Mutating a minibinder against a YaeQ family protein

The target was a YaeQ family protein from Gammaproteobacteria.

Target sequence: MALKSTVYKVQLNLADMDRERYADHAFTLALHPSETLERLLVRIIAFAWFADEDLVFTRGLSSEDEPDLWQKDLTDTILHWMEVGMPDETRIRKGCHRAARMTVVTYGDHAAPVWWEKIRSSLTRFENLEVLFLPQAPLEAMTPHMGRNLSLQITRQDGVLWITLDNLTVELKPEVWRQAR

Starting minibinder: MPLSVEFVKALLPALLKFLAEMQEELAKERKSGGGKSSSAAAELLEIAQELYQILQNYLYEQHERRRRRRRR

Computed backbone of the complex, before any changes:
């Protein structure tokens, strides 16, 4: 018996003052049967943080060959490969090799530091790798309010996100664990 | 005095911090067994949320005006 994905409809109003990007986005996301609402939220936050023309959600957990998000140019060259969670070294090496830029967006106040300490020394040669960590408390504050129809407002300034969901506003500051060159 | 983009960019984070703090305070009042919180606090929160919408739209419109000018 195959497990079925749950579909979420998302409306995102973005005011990114750090990058001067102001846009409304509408999209749908499938929640994979093995995926938590927290992970789905992190995928949306990653989209907002890196929003750009042609940045799209991909098959992610449903495909071994696709990230969670990517951005491609007109020649099908991968400009940005984005993974959510705690990918292993093989997966990170794949993204770093296939794309101009590679980003891991990780979360989980206990699991992510353990993962990072195990893996970081094996990754020092990848100059195009960025690793961002999202603190757990704001994610946990938002997930109880996530219904199948999501309306989010996100304002970014000075590296801080202000996220409004269902009239709840939270502050979230991504931590840079590794900066790309 | 007209509203500058720089002023709005400075105001917006302060307004958002106020929204987050007020929401937390109202949630504590509900948990303390008070039922409904003060109507004045709830009204202030609603006004602040409306102001946030107005300011975000202002930034969006100013960005669109700059884009149109550059095309000339």
């Amino acid at each position: 018996m195959a497990l079925k994905s749950t579909v979420y409809k998302v409306q995102l109003n973005l005011a990114d003052m750090d990058r001067e990007r102001y846009a409304d986005h509408a999209f749908t996301l499938a929640l994979h049967p093995s995926e938590t609402l927290e992970r789905l939220l992190v995928r949306i936050i990653a989209f907002a943080w890196f929003a750009d023309e042609d940045l799209v959600f991909t098959r992610g957990l449903s495909s071994e060959d696709e990230p969670d998000l990517w951005q491609k140019d007109l020649t099908d060259t991968i400009l940005h490969w984005m993974e959510v969670g705690m990918p292993d070294e093989t997966r990170i090496r794949k993204g770093c090799h296939r794309a101009a830029r590679m980003t891991v967006v990780t979360y989980g106040d206990h699991a992510a530091p353990v993962w990072w300490e195990k893996i970081r020394s094996s990754l020092t040669r990848f100059e195009n790798l960025e690793v961002l960590f999202l603190p757990q408390a704001p994610l946990e504050a938002m997930t109880p309010h996530m219904g199948r129809n999501l309306s989010l407002q996100i304002t970014r300034q000075d590296g801080v996100l202000w996220i409004t969901l269902d009239n709840l506003t939270v502050e979230l500051k991504p931590e840079v664990w590794r900066q790309a060159r | 005095m007209p509203l500058s983009v720089e002023f709005v960019k400075a105001l917006l984070p302060a307004l958002l911090k106020f929204l987050a703090e007020m929401q937390e305070e109202l949630a504590k009042e509900r948990k303390s067994g008070g039922g409904k919180s003060s109507s004045a606090a709830a009204e202030l929160l609603e006004i602040a949320q409306e102001l946030y919408q107005i300011l975000q739209n202002y930034l969006y419109e100013q960005h669109e005006r700059r884009r149109r000018r550059r095309r000339r």

All structures and binding effects described here were computed, not measured.

The first step mutated the binder's leucine 19 to histidine. This leucine, in the first helix, only grazed the target's Thr169. The mutant scored below the starting design, which remained the current lead. No reliable binding pose emerged, perhaps because a flat ring fitted poorly where the aliphatic leucine had been.

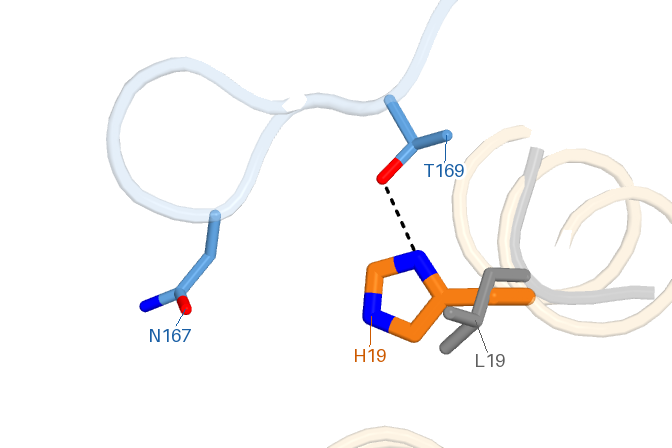
Leucine 19 to histidine near the target's Asn167 and Thr169, with the old side chain gray, the new one orange and target residues blue. Only one of the repeated predictions is pictured each time, with dashes for its possible hydrogen bonds; the discussion ignores those that don't recur across predictions.

Next, lysine 9 was changed to isoleucine. From the first helix, the lysine lay against the target's Met17, formed a salt bridge with Glu20 and made a backbone hydrogen bond to Gln157. The mutant was predicted to bind much more weakly and was dropped. Its placement was uncertain, but a hydrophobic, beta-branched side chain may have been unsuited to this partly polar spot.

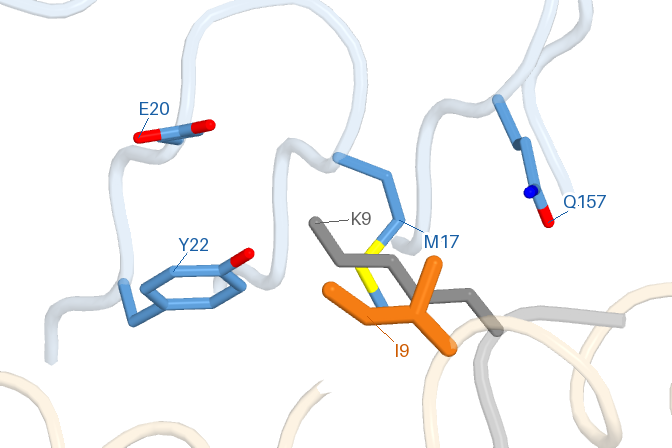
Lysine 9 to isoleucine, with the target's Met17, Glu20, Tyr22 and Gln157.

Further along that helix, leucine 16 to lysine replaced a residue resting on the target's Thr155 and Trp162. This was predicted to be very harmful, so the current lead stood. The mutant had no dependable pose. Pressing a charge against a tryptophan and a threonine probably cost more in lost hydration than it returned.

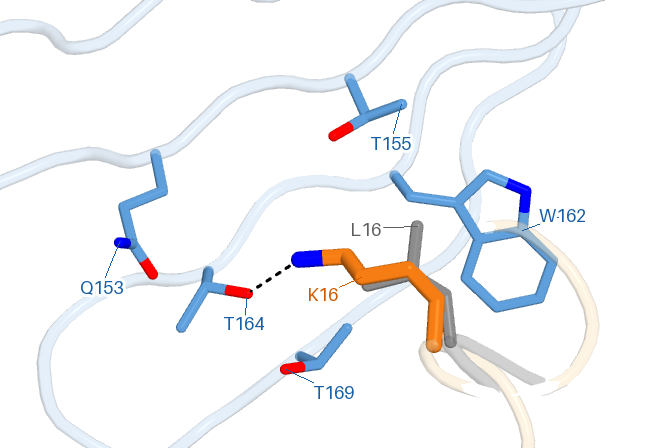
Leucine 16 to lysine, with the target's Gln153, Thr155, Trp162, Thr164 and Thr169.

In the second helix, tyrosine 52 was mutated to arginine. The tyrosine leaned on the target's Gln153 and hydrogen-bonded to Thr155. The mutant scored far above the starting design and became the current lead. Arg52 hydrogen-bonded to Gln153 and Asn167, suggesting that a long, flexible donor suited this polar patch. Elsewhere, the binder's Pro13 gained packing against Met17 and Trp162, and its Ala20 against Thr169, while its Gln23, Gln56 and Tyr60 each lost some. The benefit may therefore have extended beyond the arginine's own bonds.

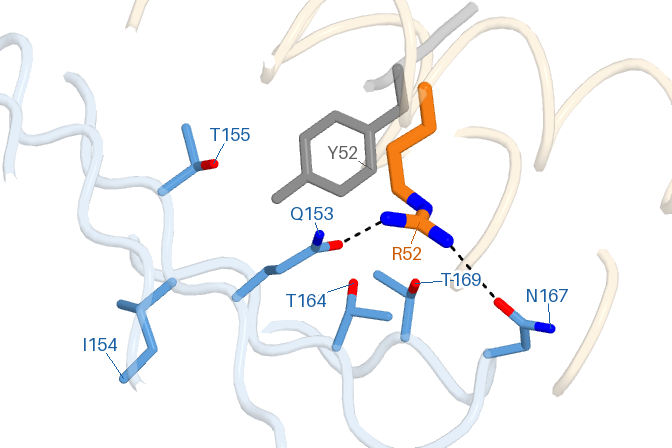
Tyrosine 52 to arginine, with the target's Gln153, Ile154, Thr155, Thr164, Asn167 and Thr169.

With Arg52 in place, leucine 19 was changed to phenylalanine. The leucine now sat against the target's Thr169. Predicted binding was far weaker, and the mutation was discarded. No trustworthy pose was found, though the failure of a nonpolar ring hinted that shape mattered more here than polarity.

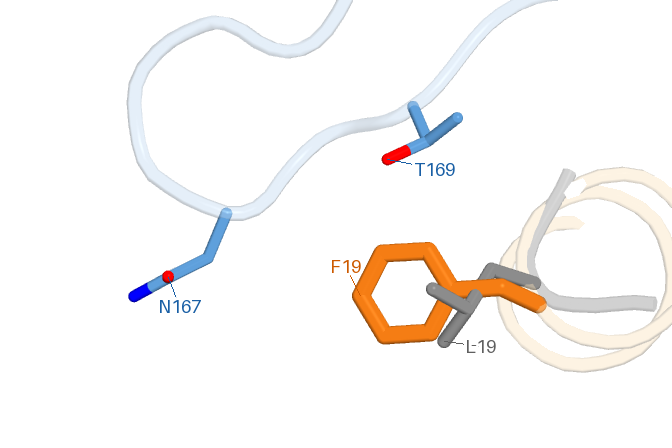
Leucine 19 to phenylalanine, with the target's Asn167 and Thr169.

Arginine 66 to tyrosine altered a position late in the second helix that had no persistent contact with the target. The mutation was predicted to be harmless but no real help, and it was not kept. The tyrosine found no steady partner either, which probably explained the indifference.

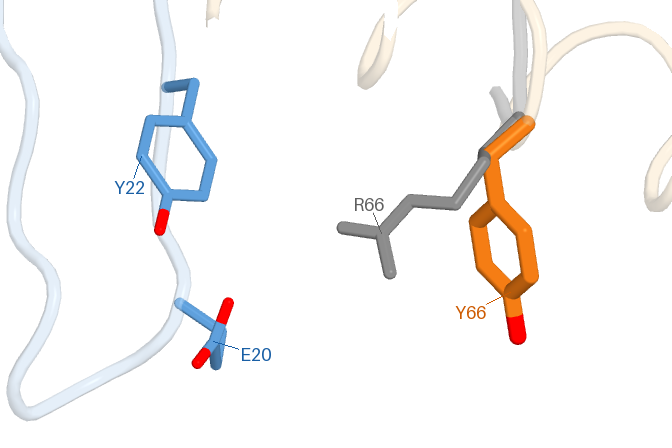
Arginine 66 to tyrosine, with the target's Glu20 and Tyr22.

Another step took leucine 16 to glutamate, replacing the side chain that covered the target's Thr155 and Trp162. The mutant scored far below the current lead and could not be placed reliably. Since a negative charge fared badly, as a positive one had, the site seemed to need a hydrophobic residue.

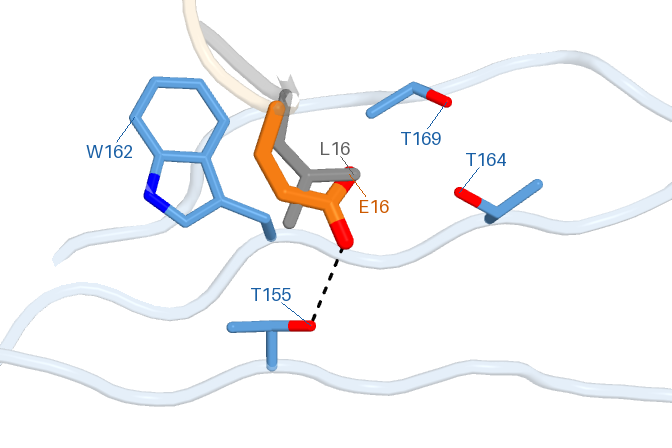
Leucine 16 to glutamate, with the target's Thr155, Trp162, Thr164 and Thr169.

Leucine 19, in contact with the target's Thr169, was then mutated to tyrosine. This was predicted to be strongly harmful, and the leucine stayed. The tyrosine still touched Thr169, and the second helix gained contacts, but the binder's Pro13 lost Trp162, its Ala20 lost Val170, and its Gln49 lost a hydrogen bond to the Asn167 backbone. A ring here appeared to unsettle the surrounding interface.

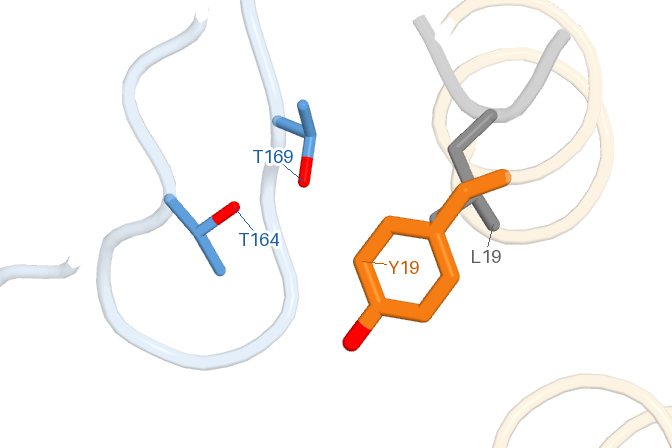
Leucine 19 to tyrosine, with the target's Thr164 and Thr169.

Glutamine 49 to histidine changed a second-helix residue that lay against the target's Asn167 and hydrogen-bonded to its backbone. The mutant was predicted to bind more weakly and was set aside. Histidine preserved both interactions, so the local contacts did not explain the result. Elsewhere, the binder's Ala20 came away from Val170, and its His63 lost a hydrogen bond to the Tyr22 backbone.

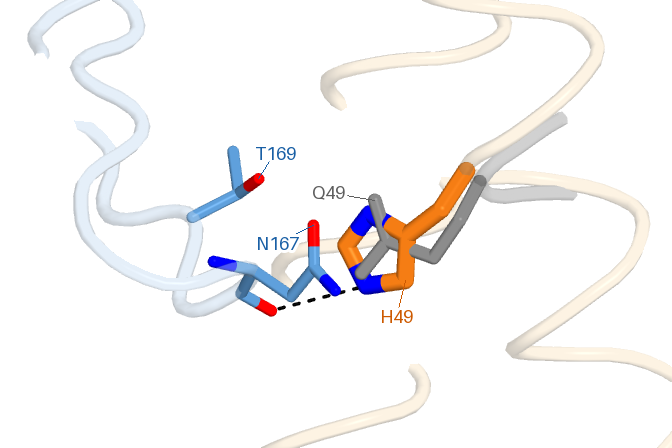
Glutamine 49 to histidine, with the target's Asn167 and Thr169.

The following step changed leucine 16, seated on the target's Thr155 and Trp162, to arginine. It scored far below the current lead, with no credible pose. Arginine can stack on tryptophan, but that possibility apparently could not make up for putting a charge in the leucine's place.

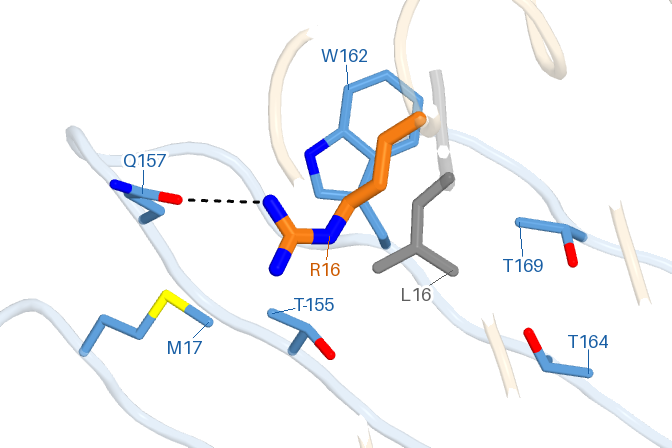
Leucine 16 to arginine, with the target's Met17, Thr155, Gln157, Trp162, Thr164 and Thr169.

Leucine 59 to valine shortened a second-helix side chain that touched the target's Tyr22. The mutant scored about level with the current lead and was not adopted. Valine still reached Tyr22, so a smaller aliphatic group seemed sufficient. The binder's Lys9 and Tyr60 gained contacts with that tyrosine, while its His63 lost the hydrogen bond to the backbone there.

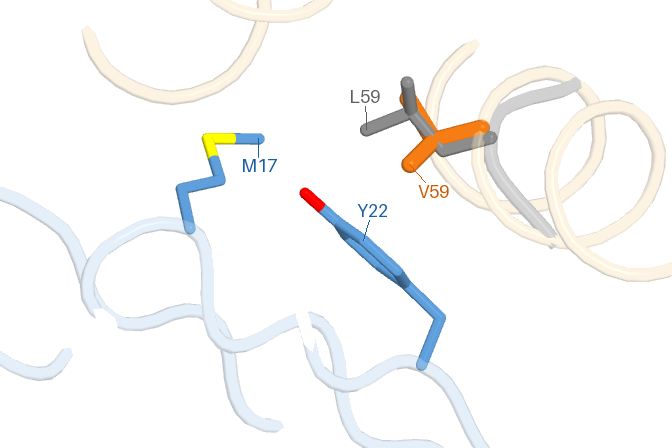
Leucine 59 to valine, with the target's Met17 and Tyr22.

Lysine 9 was next mutated to asparagine. The lysine still contacted the target's Met17, paired with Glu20 and made its backbone hydrogen bond to Gln157. Predicted binding was essentially unchanged, and the lysine was retained. Asparagine kept the Met17 and Gln157 contacts and replaced the salt bridge with a hydrogen bond to Tyr22. Set beside the earlier isoleucine, this suggested that polarity mattered more than charge.

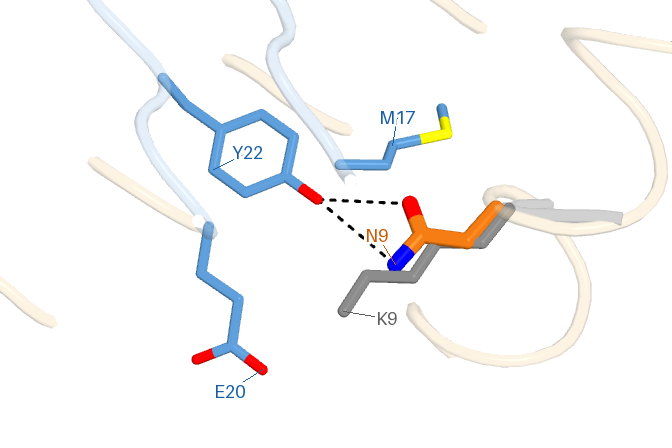
Lysine 9 to asparagine, with the target's Met17, Glu20 and Tyr22.

Lysine 17 to alanine trimmed a first-helix side chain lying along the target's Trp162. The mutation was predicted to be harmful and was rejected. Alanine scarcely reached the tryptophan, and although the binder's Gln56 gained a hydrogen bond to Thr155, that did not compensate. The lysine's long hydrocarbon stem had probably provided useful packing.

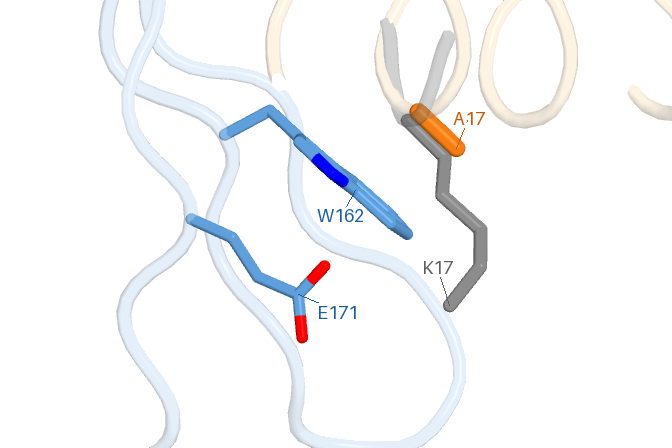
Lysine 17 to alanine, with the target's Trp162 and Glu171.

Tyrosine 60, which rested on the target's Ala23 and Asp24 from the second helix, was changed to leucine. The effect was predicted to be neutral, leaving the current lead in place. Leucine touched only Ala23, and the binder's His63 lost its bond to the Tyr22 backbone. The aromatic ring seemed dispensable in this design.

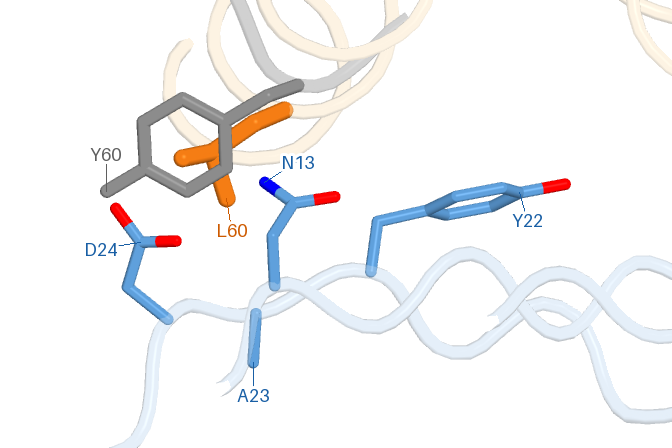
Tyrosine 60 to leucine, with the target's Asn13, Tyr22, Ala23 and Asp24.

Glutamine 56 to valine replaced a second-helix residue that both packed against and hydrogen-bonded to the target's Gln153. The mutant was predicted to bind more tightly and became the current lead. Valine kept only the packing. Around it, the binder's Gln49 gained a hydrogen bond to Thr169 and its Tyr60 one to Asn13, while its Leu12 moved from Met17 to Thr155. The binder's Arg52 and His63 lost their bonds to Asn167 and Tyr22, respectively. The compact side chain may have let the helices settle more favorably on the target's strands.

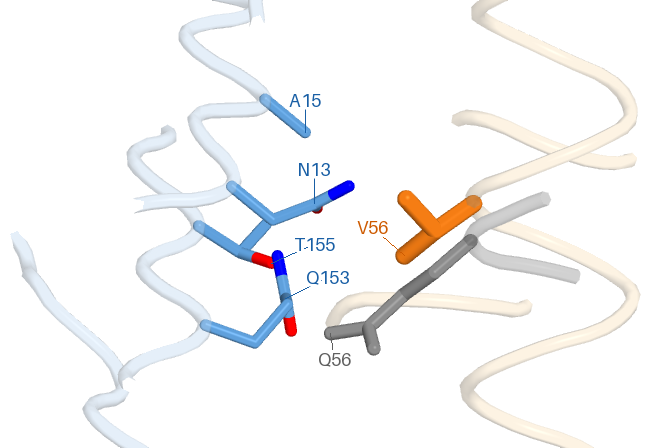
Glutamine 56 to valine, with the target's Asn13, Ala15, Gln153 and Thr155.

On this background, leucine 59 was mutated to tryptophan. The leucine was nestled against the target's Met17 and Tyr22. The mutant scored far below the current lead and was not kept. Tryptophan touched Ala15, Asp16, Met17, Glu20 and Tyr22, but the pose shifted. Despite some gains elsewhere, the binder's Lys9 lost its salt bridge, its Leu12 left Thr155 and its Pro13 left Met17. The large ring probably made room for itself by displacing the binder.

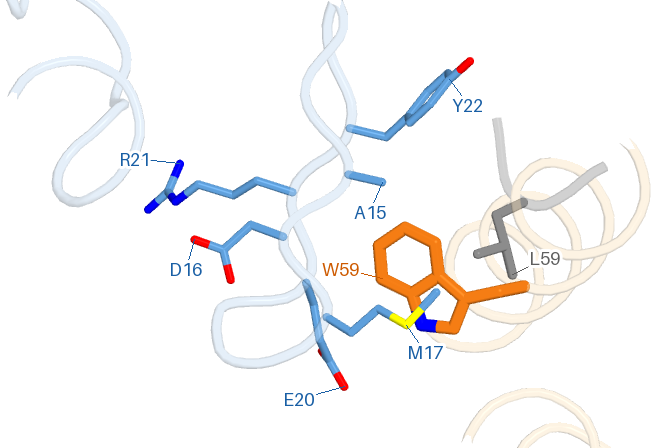
Leucine 59 to tryptophan, with the target's Ala15, Asp16, Met17, Glu20, Arg21 and Tyr22.

The best design overall carried tyrosine 52 to arginine and glutamine 56 to valine. It scored far above the starting design, and its interface was modelled with confidence.

Final minibinder: MPLSVEFVKALLPALLKFLAEMQEELAKERKSGGGKSSSAAAELLEIAQELRQILVNYLYEQHERRRRRRRR

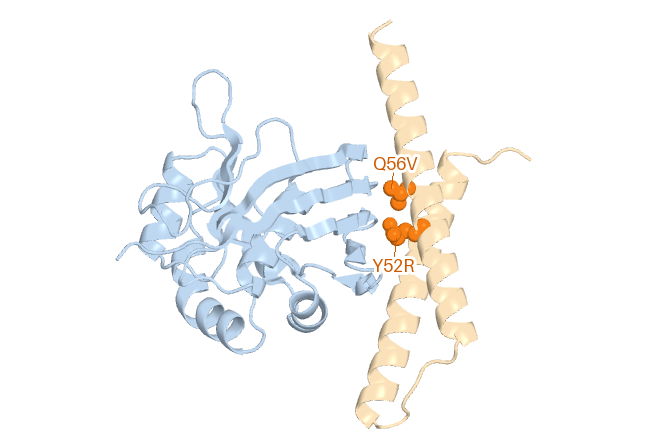
The final complex, with the target pale blue, the binder pale orange and the side chains that differ from the start as orange spheres.

Taken together, the predictions favored a binder that laid two helices across the target's strands. On the first helix, they favored leucine at position 16 against the target's Thr155 and Trp162, leucine at 19 against Thr169, and a long side chain at 17, where the final lysine formed a salt bridge with Glu171. Position 9, near the target's Met17 and Glu20, accepted polar lysine or asparagine. The binder's Leu12, Pro13, Ala20 and Gln23 also contributed contacts but were never varied.

On the second helix, the predictions favored glutamine at 49 beside the target's Asn167, arginine at 52 hydrogen-bonding to Gln153, and compact valine at 56 against that same glutamine. Position 59 accepted leucine or valine against Tyr22. Positions 60 and 66 tolerated the substitutions tried, although both were tested before the final design, in which Tyr60 made broader contacts and Arg66 paired with the target's Glu20. The changes predicted to weaken binding, and so to be avoided, were a charge at 16, a ring at 19, isoleucine at 9, alanine at 17, histidine at 49 and the bulk of tryptophan at 59.